Mutations in a minibinder against a bacterial putative pre-16S rRNA nuclease

Target sequence: MSLRMRILAVDYGSKRIGLALSDETHTIASPIGYISARPLDKVMDELKKISATHKVGLIIIGLPLNMDGTEGPAAVEVREFAALVEKTISIPVKLIDERLTTVAAEKLLIEGRLRREKRKLKRDAIAASILLQGYLDTAQPD

Starting binder, 67 residues: MYEEYIEELRKKYPVVEVVEFPNFYAVIFRGKKGNLMPMVIPKRNYSLRELRDAVDRQFELLEELEQ

A model of the two together, with the target as the first chain:
Amino acid sequence: MSLRMRILAVDYGSKRIGLALSDETHTIASPIGYISARPLDKVMDELKKISATHKVGLIIIGLPLNMDGTEGPAAVEVREFAALVEKTISIPVKLIDERLTTVAAEKLLIEGRLRREKRKLKRDAIAASILLQGYLDTAQPD
Amino acid sequence: MYEEYIEELRKKYPVVEVVEFPNFYAVIFRGKKGNLMPMVIPKRNYSLRELRDAVDRQFELLEELEQ
Repeated sequence: MSLRMRILAVDYGSKRIGLALSDETHTIASPIGYISARPLDKVMDELKKISATHKVGLIIIGLPLNMDGTEGPAAVEVREFAALVEKTISIPVKLIDERLTTVAAEKLLIEGRLRREKRKLKRDAIAASILLQGYLDTAQPD
Repeated sequence: MYEEYIEELRKKYPVVEVVEFPNFYAVIFRGKKGNLMPMVIPKRNYSLRELRDAVDRQFELLEELEQ
């Protein structure tokens, strides 16, 4: 059932993975924390647990393409991660081209403003929520 | 309308700080266990009722997830 199922956003990094969840009406996204990126089998276990506990029906993952649209090492790594998620977790996965959102600019603003004020904030999870909020804001109301 | 809603949040929830960005507010709550818990509130044209309901649901979620 897709009605009232949450969307989970994953901001993949080589050391840490940021996580965010939507509400059941797809109105706002909230950061929910981060997890270590390794080992991958524990990452899959945690994503399964979160997805079952919070009734996730879609997983979105940011795809960091080069500005010219080509894939660098980071984008290749994300595609490999996404393939593993699809294989391991029976939930649809969408890759979101980060060039087509304001995510990169907003991440820079967050790092500049929150670094000075909040040393204990889980900034990696905030980036995931910005990715998800951008997706929610552009999703068709139909 | 966001300024009024942000003041409403300060009265209703344990808000520590609000940081304004061009497209959203980062609202920092103190959870019952003392952790700082961020919420991102978009500056998009939602109805105020929809926004209140969504924020209430997400605050409950964040409290459940507080470590």

The site on the nuclease comprised a helical face bearing E106, L109, I110, I126, I130, Q133 and D137, a loop containing T27 and I28, and strands carrying R6, L21, S30 and I32. The binder's three strands lay mainly against the helical face, and its second helix ran along the target's loop and strands. All structures and changes in binding described here were computed, not measured.

Mutant 1. A26F and V40L together gave a likely better binder than the starting design. On the binder's second strand, A26 had made no stable contact, whereas F26 packed against target I110 and I126. On the third, V40 had only grazed the surface, whereas L40 rested on target S129, I130 and Q133. The larger hydrophobic side chains probably filled spare room, although their contributions were not separated. This mutant became the working design.

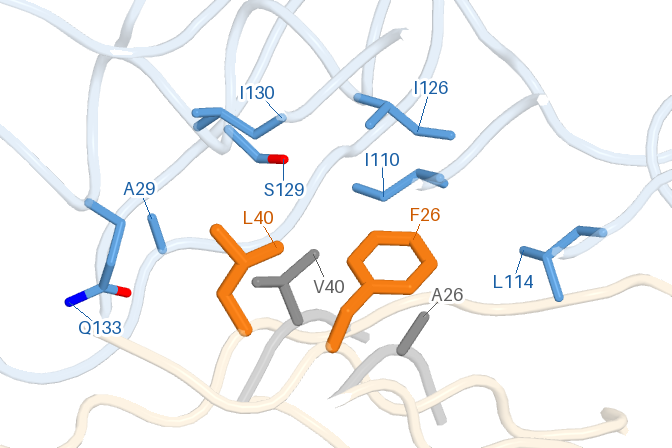
V40L and A26F near target I110, I126, S129, I130 and Q133, with old side chains in gray, new ones in orange and target residues in blue. Dashes in these pictures mark polar contacts in a single prediction; a bond that most other predictions lack is treated as absent in the text.

Mutant 2. The predicted effect of Q58N on binding was negative. From the binder's second helix, Q58 had hydrogen-bonded to target R6 and S30 and to the backbone of L21 and I28. N58 bonded only to target D23 and S30. The same amide, one carbon shorter, apparently could not span the original network. The mutation was dropped.

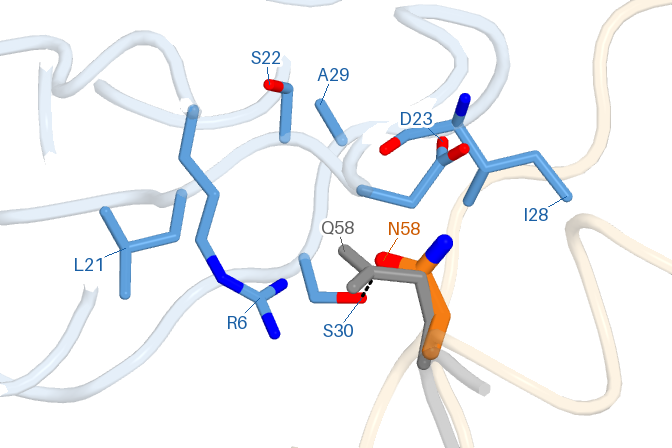
Q58N with target R6, L21, D23, I28 and S30.

Mutant 3. For F24Y, R44H and A54V, the prediction was essentially no change in binding. Y24 added a hydrogen bond to target E106 and packing on Q133, and V54 added contact with target D23. In the loop after the binder's third strand, H44 lost the arginine's contact with target D137. Gains and losses may have cancelled, and the working design was retained.

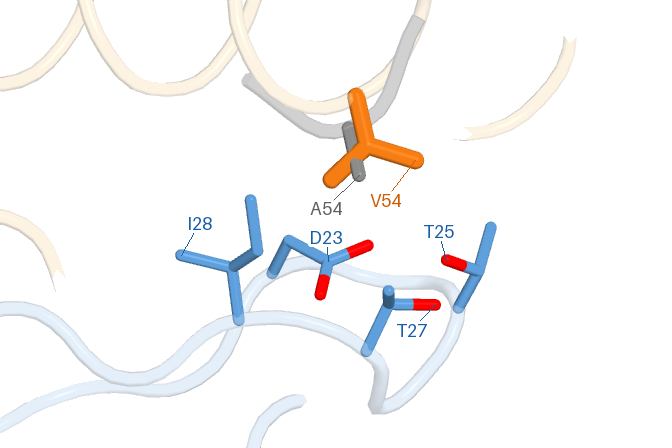
A54V with target D23, T25, T27 and I28.

Mutant 4. Relative to the working design, L65A was predicted to bind far worse. L65, near the end of the binder's second helix, had packed against target I32, and alanine held no lasting contact. The size of the loss suggested that this hydrophobic contact anchored the end of the helix. Leucine was kept.

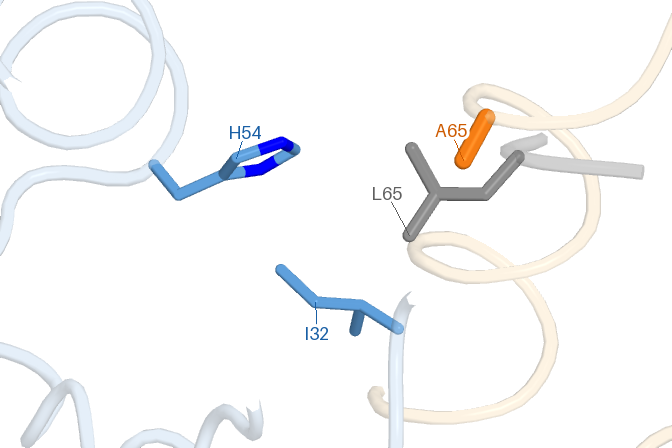
L65A with target I32 and H54.

Mutant 5. With L61A, the binder was expected to bind less tightly. One helical turn before L65, L61 had rested on target L21, while A61 only brushed target R6. Shortening the side chain presumably left a nonpolar patch uncovered, and the mutation was discarded.

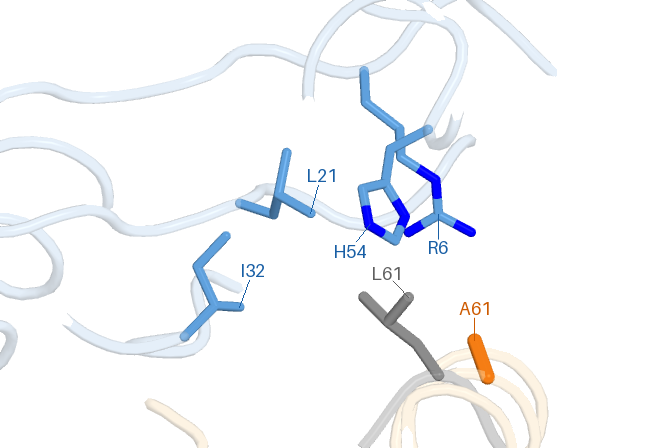
L61A with target R6, L21, I32 and H54.

Mutant 6. E17Y, F21K and Q58N made a likely far poorer binder than the working design. On the first strand, E17 had formed a salt bridge with target R113, and F21 had packed against target E106, L109 and I110. The mutant could not be placed reliably on the target, so its contacts were unknown. A lost ion pair and a charge facing hydrophobic residues may have compounded the cost already seen for Q58N. None was carried forward.

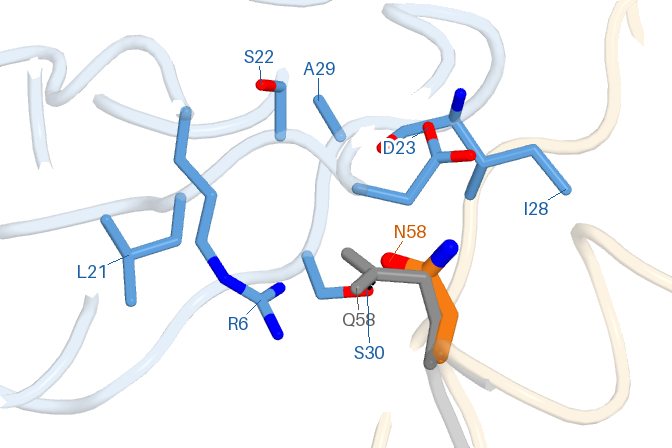
Q58N near target R6, L21, D23 and S30.

Mutant 7. The computed effect of L61F on binding was positive. The ring kept the leucine's contact with target L21 and extended to R6 and H54. Together with the alanine result, this suggested that the position rewarded a large nonpolar side chain. This became the working design.

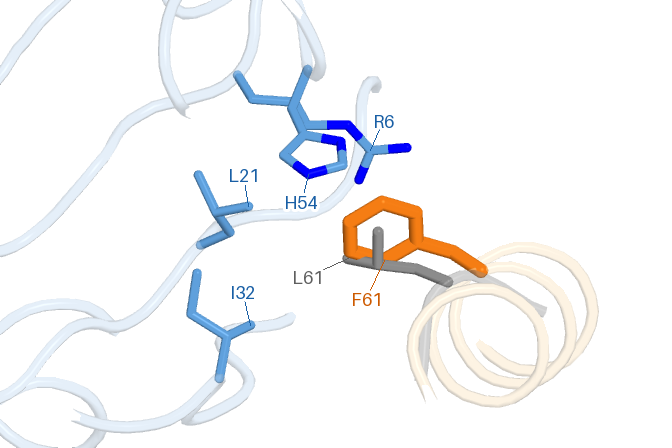
L61F with target R6, L21, I32 and H54.

Mutant 8. For N23R, L36E and A54R, the forecast was weaker binding. R23 formed a salt bridge with target D137. On the third strand, E36 paired with target R119 but gave up the leucine's packing on E117, K120 and L121. R54 hydrogen-bonded to target T27 and lost contact with I28. The new polar interactions may not have repaid the lost packing, but no single mutation could be blamed. All three were set aside.

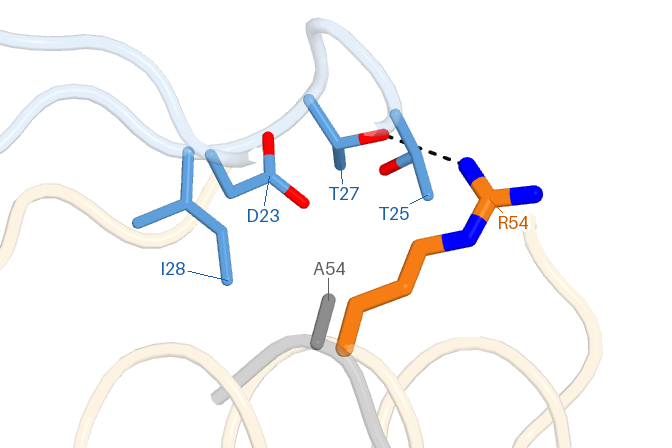
A54R with target D23, T25, T27 and I28.

Mutant 9. Compared with the working design, L40K, R44K and F61L gave much weaker predicted binding. K40 gained a salt bridge with target E106 but lost packing on S129 and I130 and a backbone hydrogen bond with A29. R44 had formed a salt bridge with target D137 and hydrogen bonds to the backbone of H26 and L136; K44 kept none of these despite its equal charge. L61 touched the same residues as F61, but reversed an earlier gain. A charge at a packing position and the loss of arginine's branched hydrogen-bonding group were both plausible causes. The mutant was rejected.

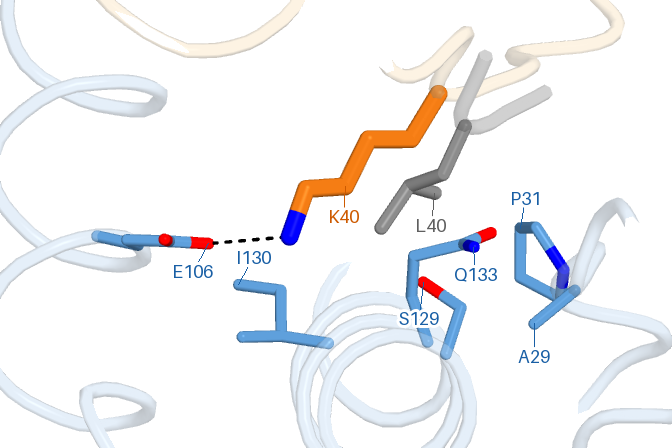
L40K with target A29, E106, S129, I130 and Q133.

Mutant 10. With F26S, R44Y and A54S, the binder was expected to bind far less tightly. S26 no longer reached target I110 or I126, and Y44 made no stable contact. S54 added hydrogen bonds to target D23, T25 and T27, which apparently could not offset the losses at the other two positions. The working design was unchanged.

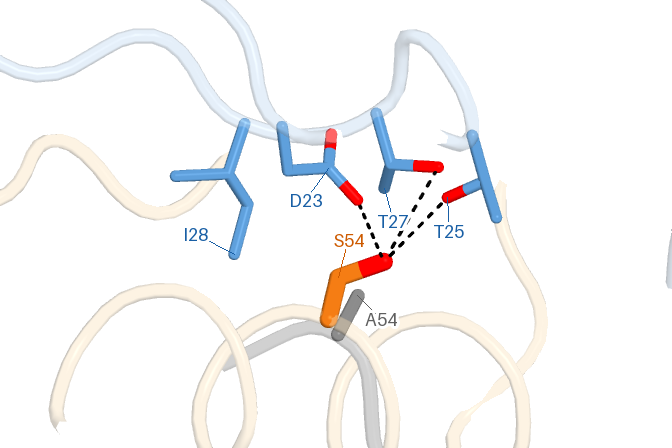
A54S with target D23, T25, T27 and I28.

Mutant 11. F21M, N23R and Y46I yielded a likely better binder than the working design. M21 preserved the packing on target E106, L109 and I110, and I46 preserved that on target T27. In the loop between the first two strands, N23 had scarcely reached target D137, whereas R23 formed salt bridges with both E106 and D137. This charge match was a plausible source of the gain, but it was not isolated, and N23R had also appeared in the unfavorable mutant 8, where it paired with D137 alone. All three mutations were carried forward.

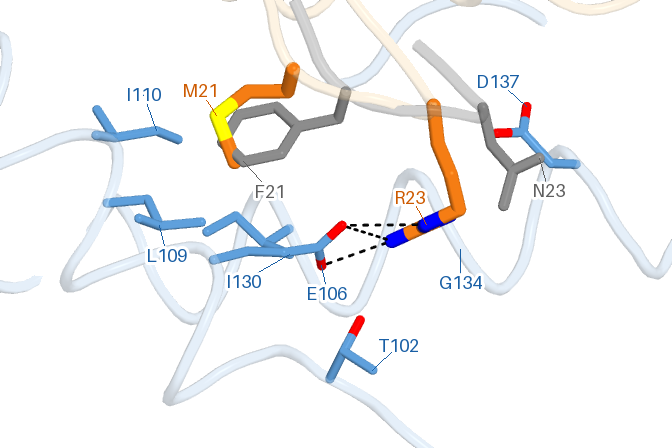
F21M and N23R with target E106, L109, I110 and D137.

Mutant 12. The modelled effect of M39F and R44Y on binding was negative. F39 packed against target I28 as methionine had. Y44 again lost the salt bridge with target D137 and the hydrogen bond to the H26 backbone. This was the likelier cause, although binder A54 and V55 also lost contact with target I28. Neither mutation was kept.

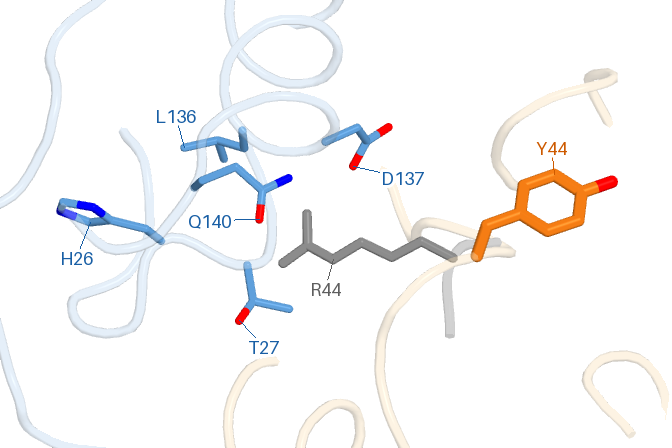
R44Y with target H26, L136 and D137.

Mutant 13. For E17R, L40A and L62F, the prediction was much worse binding. R17 gained a salt bridge with target E117, and F62 lay on target S30 as leucine had. A40 kept the backbone hydrogen bond with target A29 but lost S129 and I130, and binder L65 left target I32. Reduced hydrophobic packing probably outweighed the new ion pair, though the three effects were not separable. The mutant was discarded.

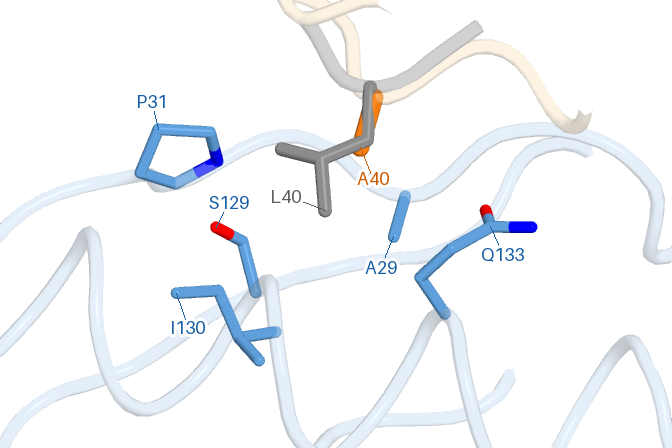
L40A with target A29, S129, I130 and Q133.

Mutant 14. Relative to the working design, P42K was predicted to bind worse. At the end of the third strand, both side chains packed against target T27, but with lysine the nearby binder R44 lost its contacts with target H26 and D137. The rigid proline may have held that loop in position, and it was retained.

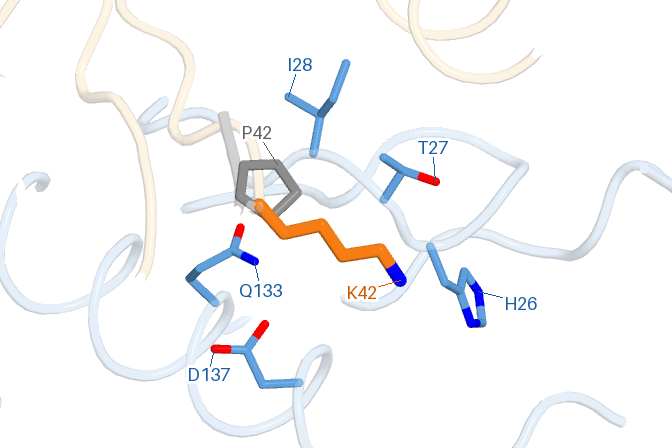
P42K with target H26, T27, I28 and D137.

Mutant 15. With F26L, the binder was expected to bind less tightly. Leucine still touched target I110 but no longer reached I126. Hydrophobicity alone seemed insufficient here, with the ring needed to span both isoleucines. F26 was kept.

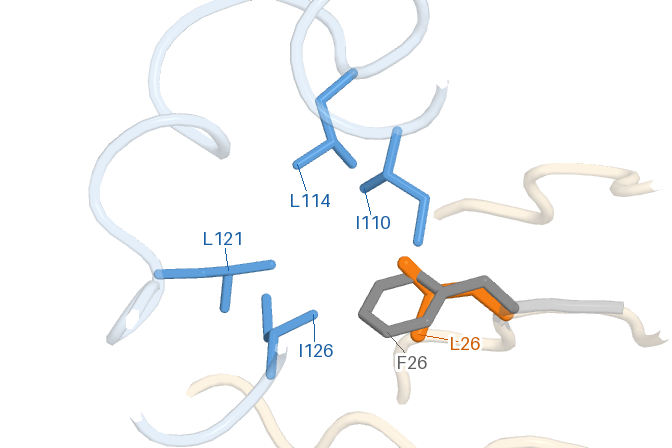
F26L with target I110, L114, L121 and I126.

Mutant 16. V19L, F26L and L36H produced a likely poorer binder than the working design. L19, on the first strand, kept target R113 but lost I110. L26 again missed target I126, and H36 kept target L121 but lost K120. Because F26L was unfavorable by itself, the effect of the other two remained uncertain. None was adopted.

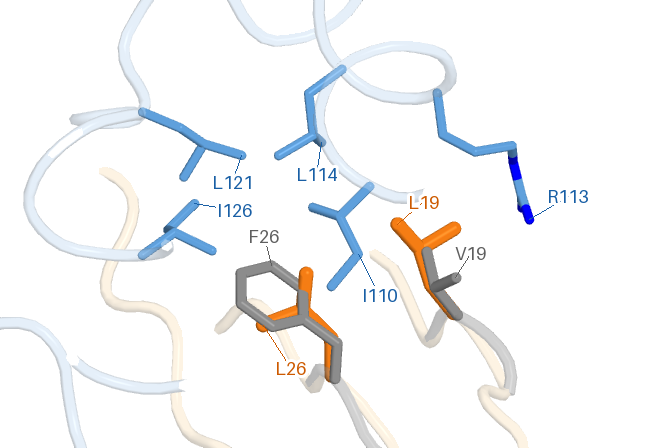
V19L and F26L with target I110, R113 and I126.

The best design overall was mutant 11, which carried F21M, N23R, A26F, V40L, Y46I and L61F. It was predicted to bind far better than the starting design, with a confidently modelled interface.

Final sequence: MYEEYIEELRKKYPVVEVVEMPRFYFVIFRGKKGNLMPMLIPKRNISLRELRDAVDRQFEFLEELEQ

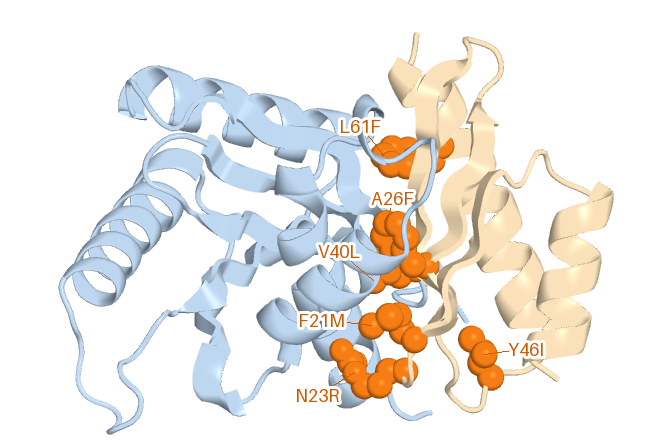
The final complex, with the target in pale blue, the binder in pale orange and side chains that differ from the start as orange spheres.

The predictions favored hydrophobic packing in two areas. On the target's helical face, they favored binder F26 spanning I110 and I126 and binder L40 on S129 and I130, with methionine or phenylalanine at position 21 covering L109 and I110. Over the target's strands, they favored binder F61 on R6, L21 and H54, and binder L65 on I32. The preferred polar groups were binder Q58, long enough to reach target R6, S30 and the L21 backbone, and arginines at 23 and 44 facing the target's acidic E106 and D137, with P42 apparently supporting R44. Support for the arginines and L40 came largely from combined mutations. The predictions argued against shortening the side chains at 26, 40, 58, 61 or 65, replacing P42 with lysine, and giving up hydrophobic packing for new charges or hydrogen bonds.